Minibinder design against ribonuclease H1

The target is ribonuclease H1 from Phocidae.

Target sequence: MTRLLAVARRVALAAVRCSTHGSSGLSMFYAVRRGRKAGVFQTWSECRAQVDRFPAARFKKFATEEEAWAFVRKPASPDGSEGEFVVVYTDGCCSSNGRRRARAGIGVYWGPGHPLNVGIRLPGRQTNQRAEIHAACKAIEQAKAQNIKKLVLYTDSMFTINGITNWVQGWKKNGWKTSTGKEVINKEDFMALEQLIQGMDIQWRKLTRSEESYRGWQDFVKTEDCKRSFSWSGNGCLTQKPPSQPQ

Starting binder sequence: MSRRERRREFREGLEELIQVFIDIVDEYRRARRRARNDSAARRRIDEIYRELFRELVQQLRELLAEYFGR

Co-folded model of the target and the binder:
Amino acid sequence: MTRLLAVARRVALAAVRCSTHGSSGLSMFYAVRRGRKAGVFQTWSECRAQVDRFPAARFKKFATEEEAWAFVRKPASPDGSEGEFVVVYTDGCCSSNGRRRARAGIGVYWGPGHPLNVGIRLPGRQTNQRAEIHAACKAIEQAKAQNIKKLVLYTDSMFTINGITNWVQGWKKNGWKTSTGKEVINKEDFMALEQLIQGMDIQWRKLTRSEESYRGWQDFVKTEDCKRSFSWSGNGCLTQKPPSQPQ
Amino acid sequence: MSRRERRREFREGLEELIQVFIDIVDEYRRARRRARNDSAARRRIDEIYRELFRELVQQLRELLAEYFGR
């Protein structure tokens, strides 16, 4: 009698586990907070495409779509008192070498081999100041798409840093005019940057010349006359700061 | 590239840098004026704008080097 009841109980528990497991498998949602495309996916194959070989990918499986979207939108730091800052490097360049019209490019670097690393041509007027400002714009756009709210942004442009942290406030109040009544030359560029920083916690940092040397300037310039790209040692973690030494 | 195209690109780049210098000088004068009774603030302003002007002079040197081949 006792042996038979023990067997029946084991069979019942196995049936319950199978039934529970089967029910939980009908509607699975894969939340990607950080990956090639952030969002909610209904198959592992779709989720894997976003996170496979993506440094510091953040993804999780949920039973309900509501929980999955809550994960996607949630900041990385659970308590928020000492939120984790993510580091990004930006640079702009403008060159007339090669006997062509001035070429300007923007570079954004998240770490060695990072899929979000870009070196692209600057849209519109080709100037050094626009290249530096719009490199920062591109980095912030990418950060927002990755649900990164806290960002340490490096640039070698004191013009960009001082503009966004100091000058823009006064320019908004005076209609973007110089003391002679002329329009500030980079008005539209700083307006775009200021709009992008809304809802972000950005720490602006000046790149040193030594950090520039190990960011792969040659690779950036080679792909397009004025474009730049970055590289440095490390495992590509978004929260990892680069070494202070040049490569 | 023709000599005319090279001269035009150089002139446009130089005009841009000059206008950036003018805008920064304007902001420097405003900042100094706002801090006219605060010598510590004026020293900090001078340090910031020295860095800005050094940056722009370097860009000018690069523009000249590209045009004149130095």
């Amino acid at each position: 009698m006792t042996r038979l009841l023990a067997v029946a109980r084991r069979v019942a528990l196995a049936a319950v586990r199978c039934s529970t497991h089967g029910s939980s498998g009908l509607s699975m949602f894969y939340a990607v907070r950080r990956g090639r495309k952030a969002g909610v996916f209904q198959t592992w194959s779709e989720c894997r495409a976003q996170v496979d070989r993506f440094p510091a990918a953040r993804f999780k499986k949920f039973a309900t779509e509501e929980e999955a979207w809550a994960f996607v939108r949630k900041p990385a730091s659970p308590d928020g008192s000492e939120g984790e800052f993510v580091v990004v490097y930006t640079d702009g360049c403008c060159s007339s070498n090669g006997r062509r019209r001035a070429r300007a490019g923007i570079g954004v670097y998240w770490g060695p081999g990072h899929p979000l690393n870009v070196g692209i041509r600057l849209p519109g007027r080709q100037t050094n100041q626009r290249a530096e400002i719009h490199a920062a714009c591109k980095a912030i756009e990418q950060a927002k798409a990755q649900n990164i709210k806290k960002l340490v942004l490096y640039t070698d442009s004191m013009f960009t840093i001082n503009g966004i942290t100091n000058w823009v406030q006064g320019w908004k109040k005076n209609g973007w005019k110089t003391s002679t009544g002329k329009e500030v030359i980079n008005k539209e560029d700083f307006m775009a940057l200021e709009q992008l920083i809304q809802g972000m916690d950005i720490q602006w940092r000046k790149l040193t010349r030594s950090e520039e040397s190990y960011r792969g300037w040659q690779d950036f310039v080679k792909t397009e006359d004025c474009k730049r790209s970055f590289s440095w040692s490390g495992n590509g973690c978004l929260t990892q700061k680069p070494p202070s030494q040049p490569q | 590239m023709s000599r005319r195209e090279r001269r035009r690109e150089f002139r446009e780049g130089l005009e841009e840098l000059i206008q950036v210098f003018i805008d920064i000088v304007d902001e420097y004068r405003r900042a100094r004026r706002r801090a006219r009774n605060d010598s510590a603030a004026r020293r900090r302003i001078d340090e910031i704008y020295r860095e800005l002007f050094r940056e722009l002079v370097q860009q000018l040197r690069e523009l000249l080097a590209e045009y004149f081949g130095r």

All structures and all shifts in binding described here are computed predictions, not measurements.

Step 1. Glu27→Tyr in the binder is predicted to weaken binding greatly relative to the starting design, which is the first reference. Glu27, on helix 1, lies against target Trp167 and Trp171 and hydrogen-bonds to the latter. With tyrosine, the binder has no reliable placement on the target. An aromatic ring might seem a natural partner for tryptophans, but it probably cannot reproduce the carboxylate's hydrogen bond in the same space.

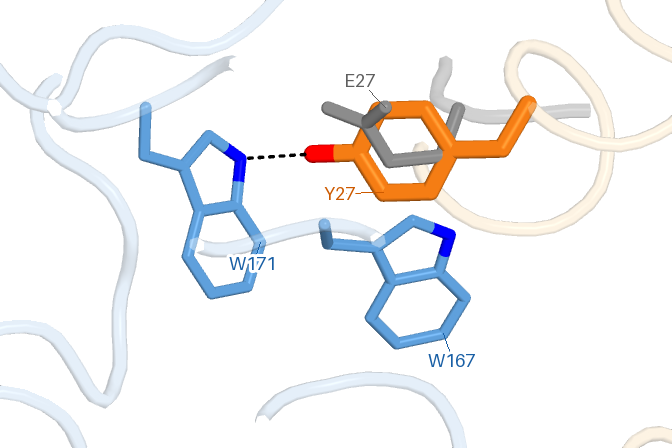
Binder Glu27→Tyr, with the old side chain in gray, the new one in orange, and target Trp167 and Trp171 in blue. The close-ups each come from a single predicted structure, whose polar contacts are dashed; the discussion ignores those that don't recur across predictions.

Step 2. Glu55→Ile, on helix 2, sharply weakens predicted binding. The glutamate rests on target Ser157 and Met158 and hydrogen-bonds to the backbone of Met158 and Phe159. Isoleucine's side chain cannot accept hydrogen bonds from backbone amides, a likely reason that no dependable complex emerges.

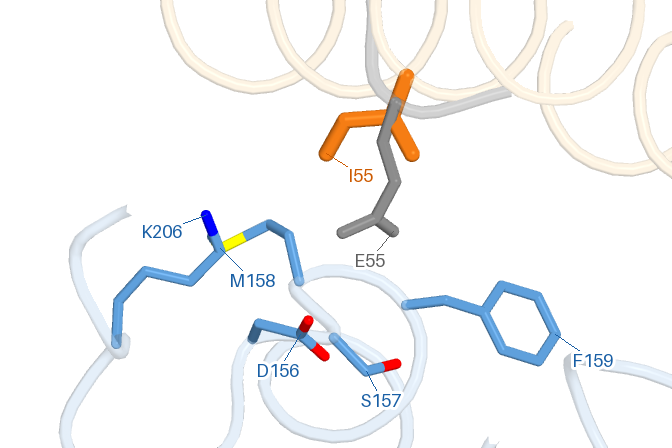
Glu55→Ile laid onto the earlier design's pose, near target Ser157, Met158 and Phe159.

Step 3. With Gln19→Ala, binding is predicted to weaken substantially. Gln19 extends from helix 1 to target Ile185, whereas the alanine variant's position on the target is uncertain. Although glutamine is polar at its tip, its methylene groups can cover a hydrophobic neighbor, and a methyl group may be too short to do so.

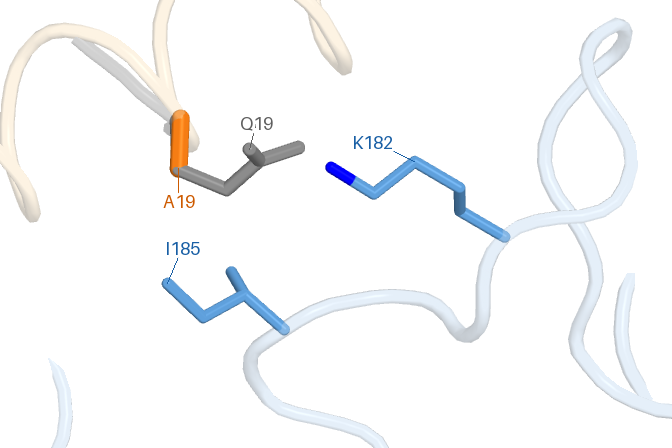
Gln19→Ala superimposed on the earlier design's pose, with target Lys182 and Ile185.

Step 4. Glu66→Asp is predicted to strengthen binding, and the variant becomes the reference. Glu66, late in helix 2, hydrogen-bonds to target Ser96. Aspartate keeps the charge on a shorter side chain and only grazes target Ser95 and Ser96, while binder Asp26 loses its packing against target Thr178. These contacts do not explain the gain.

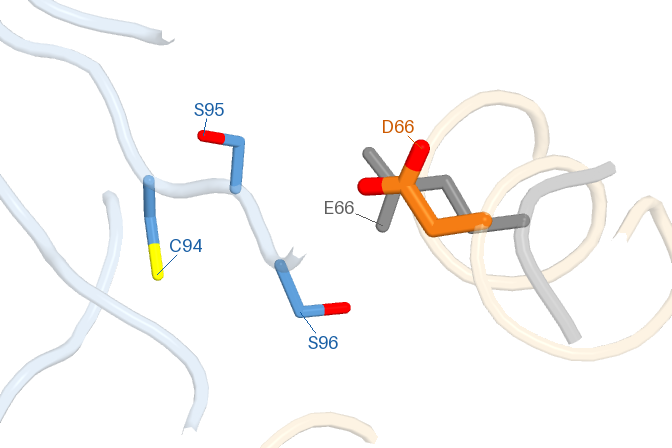
Glu66→Asp beside target Cys94, Ser95 and Ser96.

Step 5. Glu27→Gln is expected to weaken binding by a large margin. Glutamine still leans on target Trp167 but gives up both the packing and the hydrogen bond with target Trp171. The side chains are nearly the same size, which suggests that in this reference the charged carboxylate is the better partner for the indole NH.

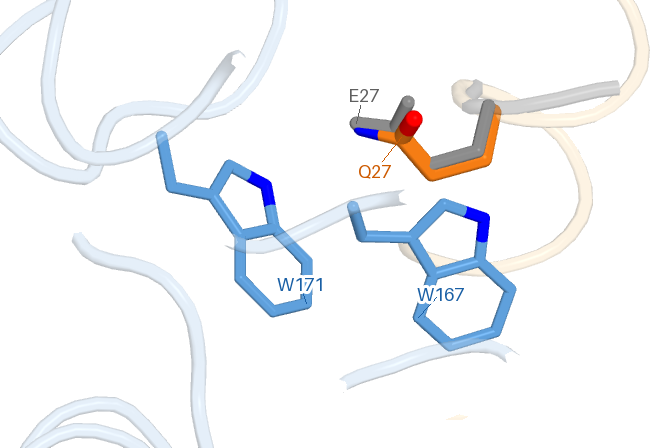
Glu27→Gln with target Trp167 and Trp171.

Step 6. Val20→Asp severely weakens modelled binding. Val20, on helix 1, sits against target Gln129 and Phe159, and the aspartate variant cannot be placed with confidence. Burying a carboxylate beside a phenyl ring would strip away its water with little compensation, so this position probably needs to stay nonpolar.

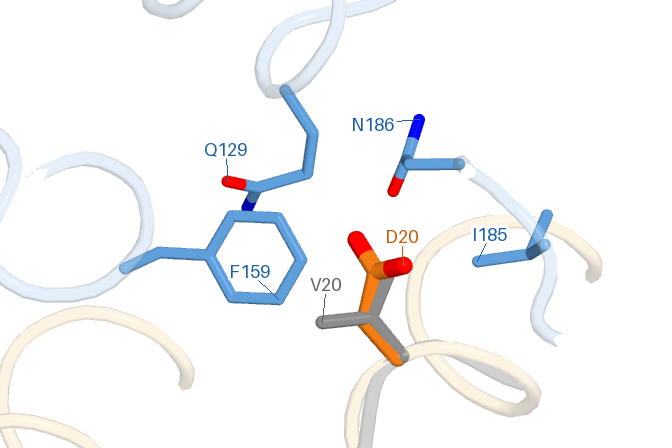
Val20→Asp laid onto the earlier design's pose, among target Gln129, Phe159, Ile185 and Asn186.

Step 7. Glu12→Arg is predicted to weaken binding markedly. Neither side chain keeps a lasting contact with the target from this helix 1 position. The change reverses a charge, which could act at a distance, but the contacts themselves offer no explanation.

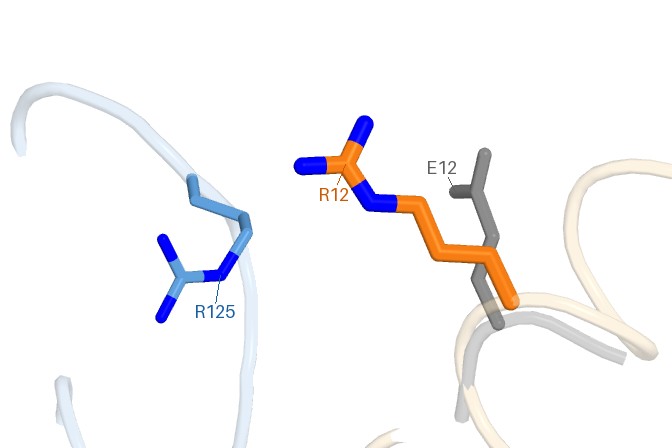
Glu12→Arg and target Arg125.

Step 8. For Gly13→Arg, predicted binding weakens greatly. Gly13, on helix 1, has no consistent partner on the target, and the arginine variant yields no trustworthy bound structure. A long, charged side chain where there was none may be hard to accommodate in this reference, though no contact confirms that.

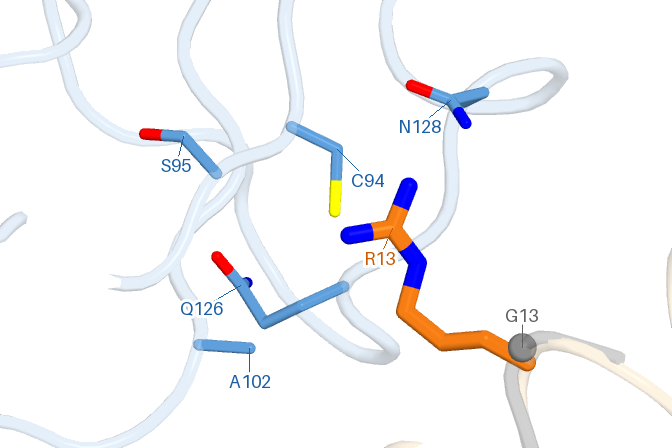
Gly13→Arg overlaid on the earlier design's pose, near target Cys94, Ala102, Gln126 and Asn128.

Step 9. Glu51→Phe is computed to weaken binding sharply. Glu51, on helix 2, forms a salt bridge with target Lys206. With phenylalanine, the binding arrangement is unresolved. Any hydrophobic contact the ring might make with nearby target Met158 apparently fails to repay the loss of the charge pair.

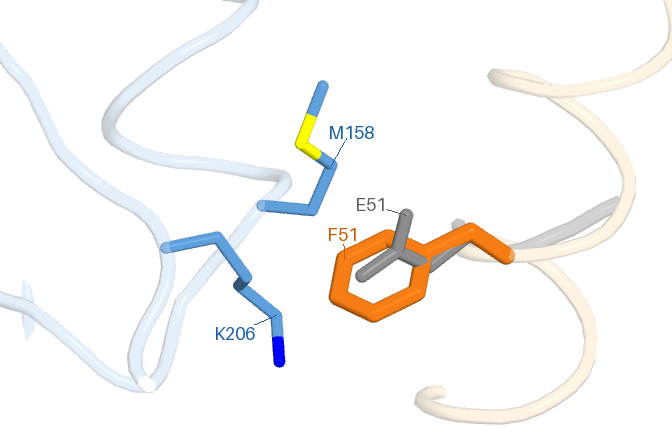
Glu51→Phe laid onto the earlier design's pose, with target Met158 and Lys206.

Step 10. Arg70→Asn leaves predicted binding about the same and is not carried forward. This is the binder's last residue, in a loop beyond helix 2. Neither arginine nor asparagine engages the target steadily, which fits the indifference to size and charge.

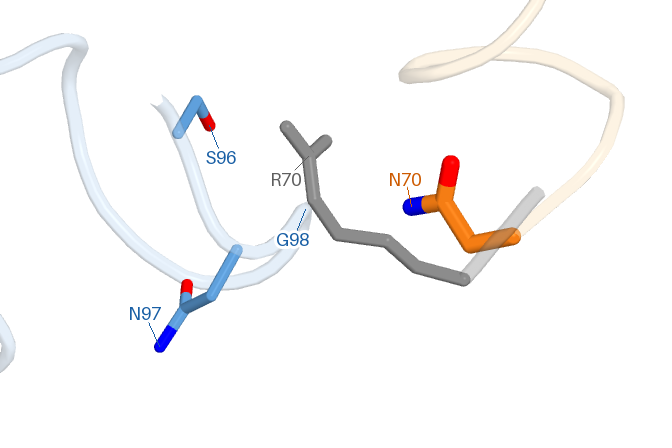
Arg70→Asn with target Ser96, Asn97 and Gly98.

Step 11. Glu27→Ser is predicted to weaken binding heavily. Where glutamate touches target Trp167 and Trp171, the serine variant finds no convincing fit. Serine can form hydrogen bonds, but it is probably too short to reach Trp171 and offers little surface to either ring.

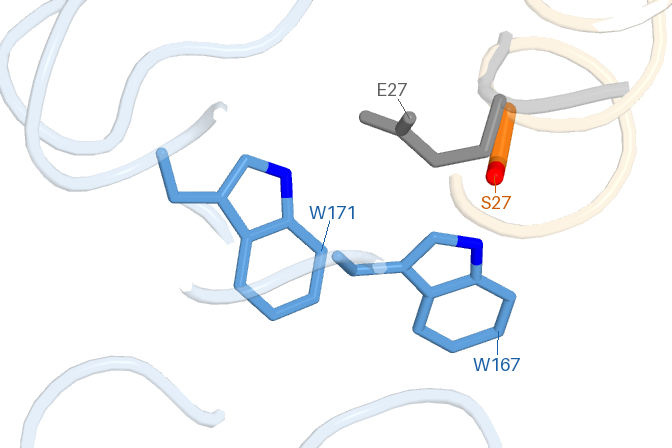
Glu27→Ser superimposed on the earlier design's pose, beside target Trp167 and Trp171.

Step 12. Glu16→Asp strengthens predicted binding and joins Asp66 in the new reference. In the outgoing reference, Glu16 on helix 1 lies against target Thr127 and Ile185. Aspartate keeps the Thr127 contact and forms a salt bridge with target Arg125, a pairing that Glu16 makes in the starting design. Elsewhere, binder Val20 gains contact with target Ile185, and binder Leu52 loses contact with target Asn162. The shorter acid may present its charge to the arginine more favorably.

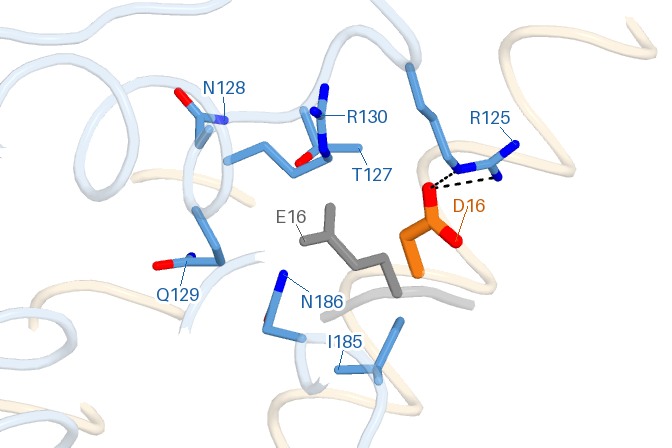
Glu16→Asp among target residues including Arg125, Thr127 and Ile185.

Step 13. Gln19→Gly is expected to weaken binding greatly. Glycine removes the side chain that meets target Ile185, and the binder no longer has a well-defined position. Glycine also tends to destabilize helices, but helix-friendly alanine fares poorly too in step 3, so lost packing is the more plausible common cause.

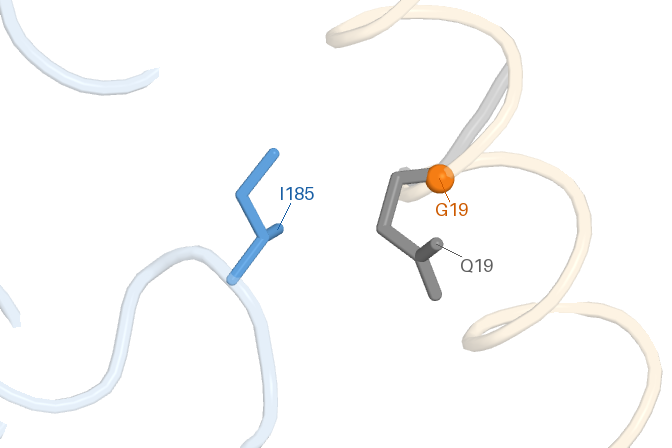
Gln19→Gly laid onto the earlier design's pose, with target Ile185.

Step 14. Asp23→Thr + Gln59→Asn is predicted to strengthen binding, and both changes enter the reference. On helix 1, Asp23 hydrogen-bonds to the backbone of target Ile185, while threonine, with its methyl group, settles against target Trp171 instead. On helix 2, Gln59 touches target Asn128 and hydrogen-bonds to target Gln129; the shorter asparagine both touches and hydrogen-bonds to Asn128. Binder Val20 loses contact with target Ile185, as does binder Ile24 with target Trp167. The new interactions may outweigh the losses, but neither change can be credited separately.

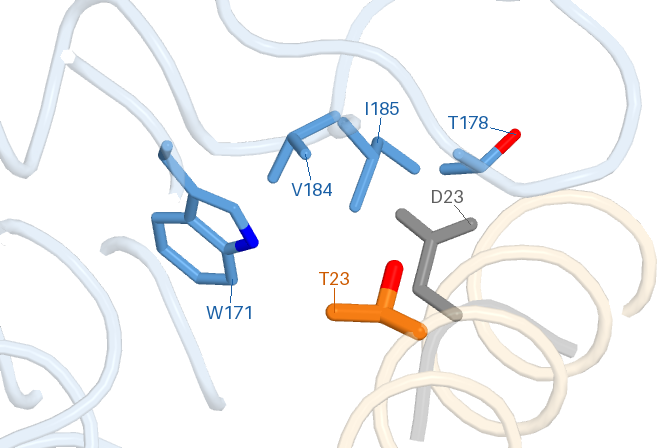
Asp23→Thr with target Trp171, Thr178, Val184 and Ile185.

Step 15. With Gly13→Arg + Glu27→Gln, predicted binding is essentially unchanged, so the reference stays. Arg13 reaches target Ala102, where glycine has no steady contact. Gln27 again keeps target Trp167 and loses Trp171, and binder Asp16 loses a contact it has in the reference with target Ile185. Each change alone is very costly in an earlier reference (steps 5 and 8). Binder Thr23 now touches target Trp171 and might cushion the loss there, but the altered background cannot be separated from an effect of pairing the changes.

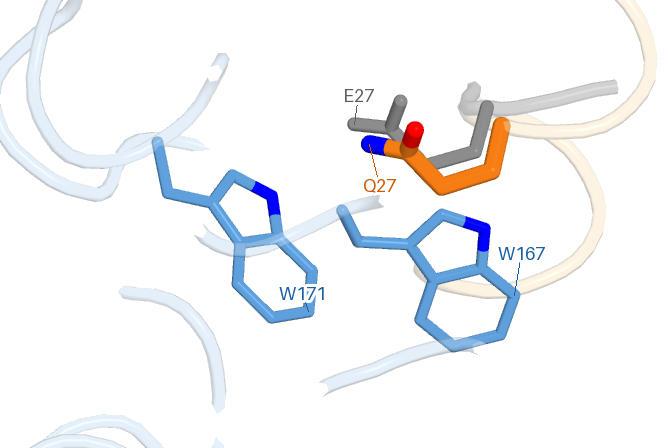
Glu27→Gln next to target Trp167 and Trp171.

Step 16. Glu12→Arg, made on the current reference, has no appreciable effect on predicted binding and is not kept. Glu12 only brushes target Arg125, while Arg12 lies against it, bringing like charges together. Added packing may offset the repulsion. The contacts do not account for the contrast with step 7, which suggests that the cost of this change depends on the rest of the binder.

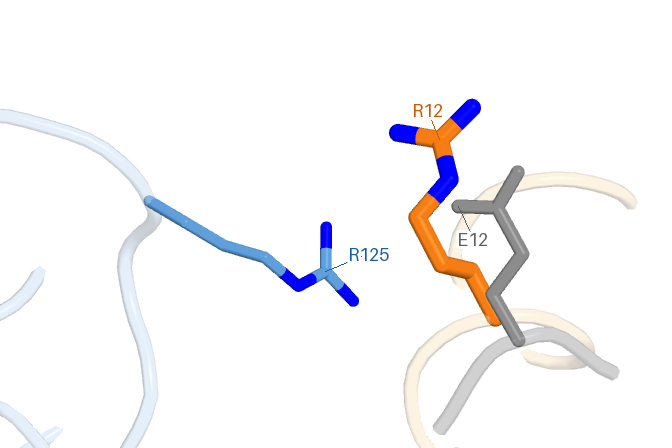
Glu12→Arg alongside target Arg125.

Step 17. Glu12→Arg + Arg70→Gln is predicted to leave binding about level, and neither change is adopted. Arg12 again replaces a faint contact with close packing against the positively charged target Arg125. Arg70 skims target Asn97 and Gly98, whereas Gln70 has no persistent partner. Binder Met1 gains a backbone-to-backbone hydrogen bond with target Arg99. Taken with steps 10 and 16, this suggests that position 70 contributes little.

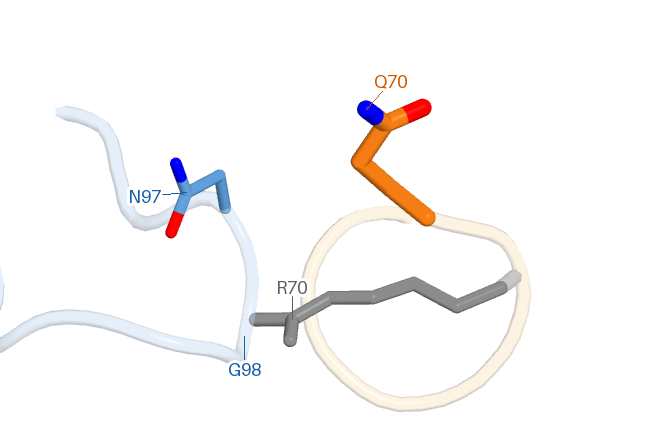
Arg70→Gln with target Asn97 and Gly98.

The best design overall is the reference from step 14, which carries Glu16→Asp + Asp23→Thr + Gln59→Asn + Glu66→Asp. It is predicted to bind far more strongly than the starting design, and its interface is modelled with confidence.

Final binder sequence: MSRRERRREFREGLEDLIQVFITIVDEYRRARRRARNDSAARRRIDEIYRELFRELVQNLRELLADYFGR

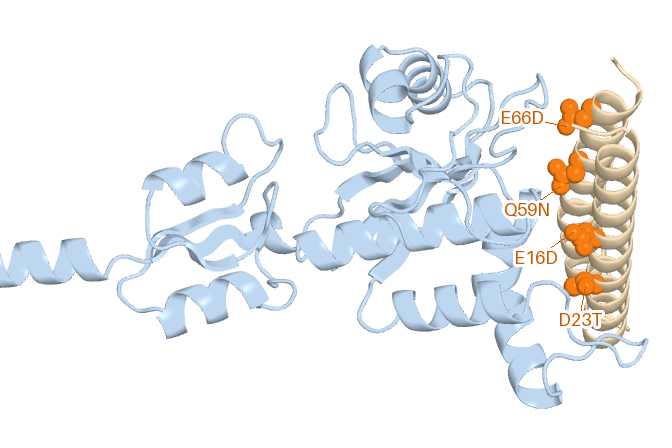
The whole final complex, with the target in pale blue, the binder in pale orange, and the side chains that differ from the start as orange spheres.

Against this target, the predictions favor a nonpolar center surrounded by well-placed acids and other polar groups. At the center, binder Val20, Ile24 and Leu52 cover target Phe159. Leu52 also meets target Met158, Asn162 and Trp167 in the final model, and binder Tyr49 hydrogen-bonds to Trp167. Nearby, binder Ile22 rests on target Thr180, and binder Asp26 hydrogen-bonds to target Ser179. Of these binder positions only 20 is varied, so the others are supported by the modelled structure alone.

Around that center, the favored binder residues are aspartate at 16 for target Arg125, glutamate at 51 for target Lys206, and glutamate at 55 for the backbone of target Met158 and Phe159. Position 19 appears to need glutamine's reach to target Ile185. Glutamate is the safest choice at 27 for target Trp167 and Trp171, with glutamine tolerated only in the combination of step 15. Binder Thr23 and Asn59 are favored as a pair, facing target Trp171 and Asn128 respectively, and aspartate is preferred at 66 for reasons the contacts leave open.

The predictions argue against putting a charge at binder position 20, replacing the acids at 51 or 55 with hydrophobic groups, trimming 19 to alanine or glycine, or placing tyrosine or serine at 27. Arginine at 12 or 13 ranges from very costly to neutral depending on the surrounding sequence, and the changes tried at 70 bring no predicted gain.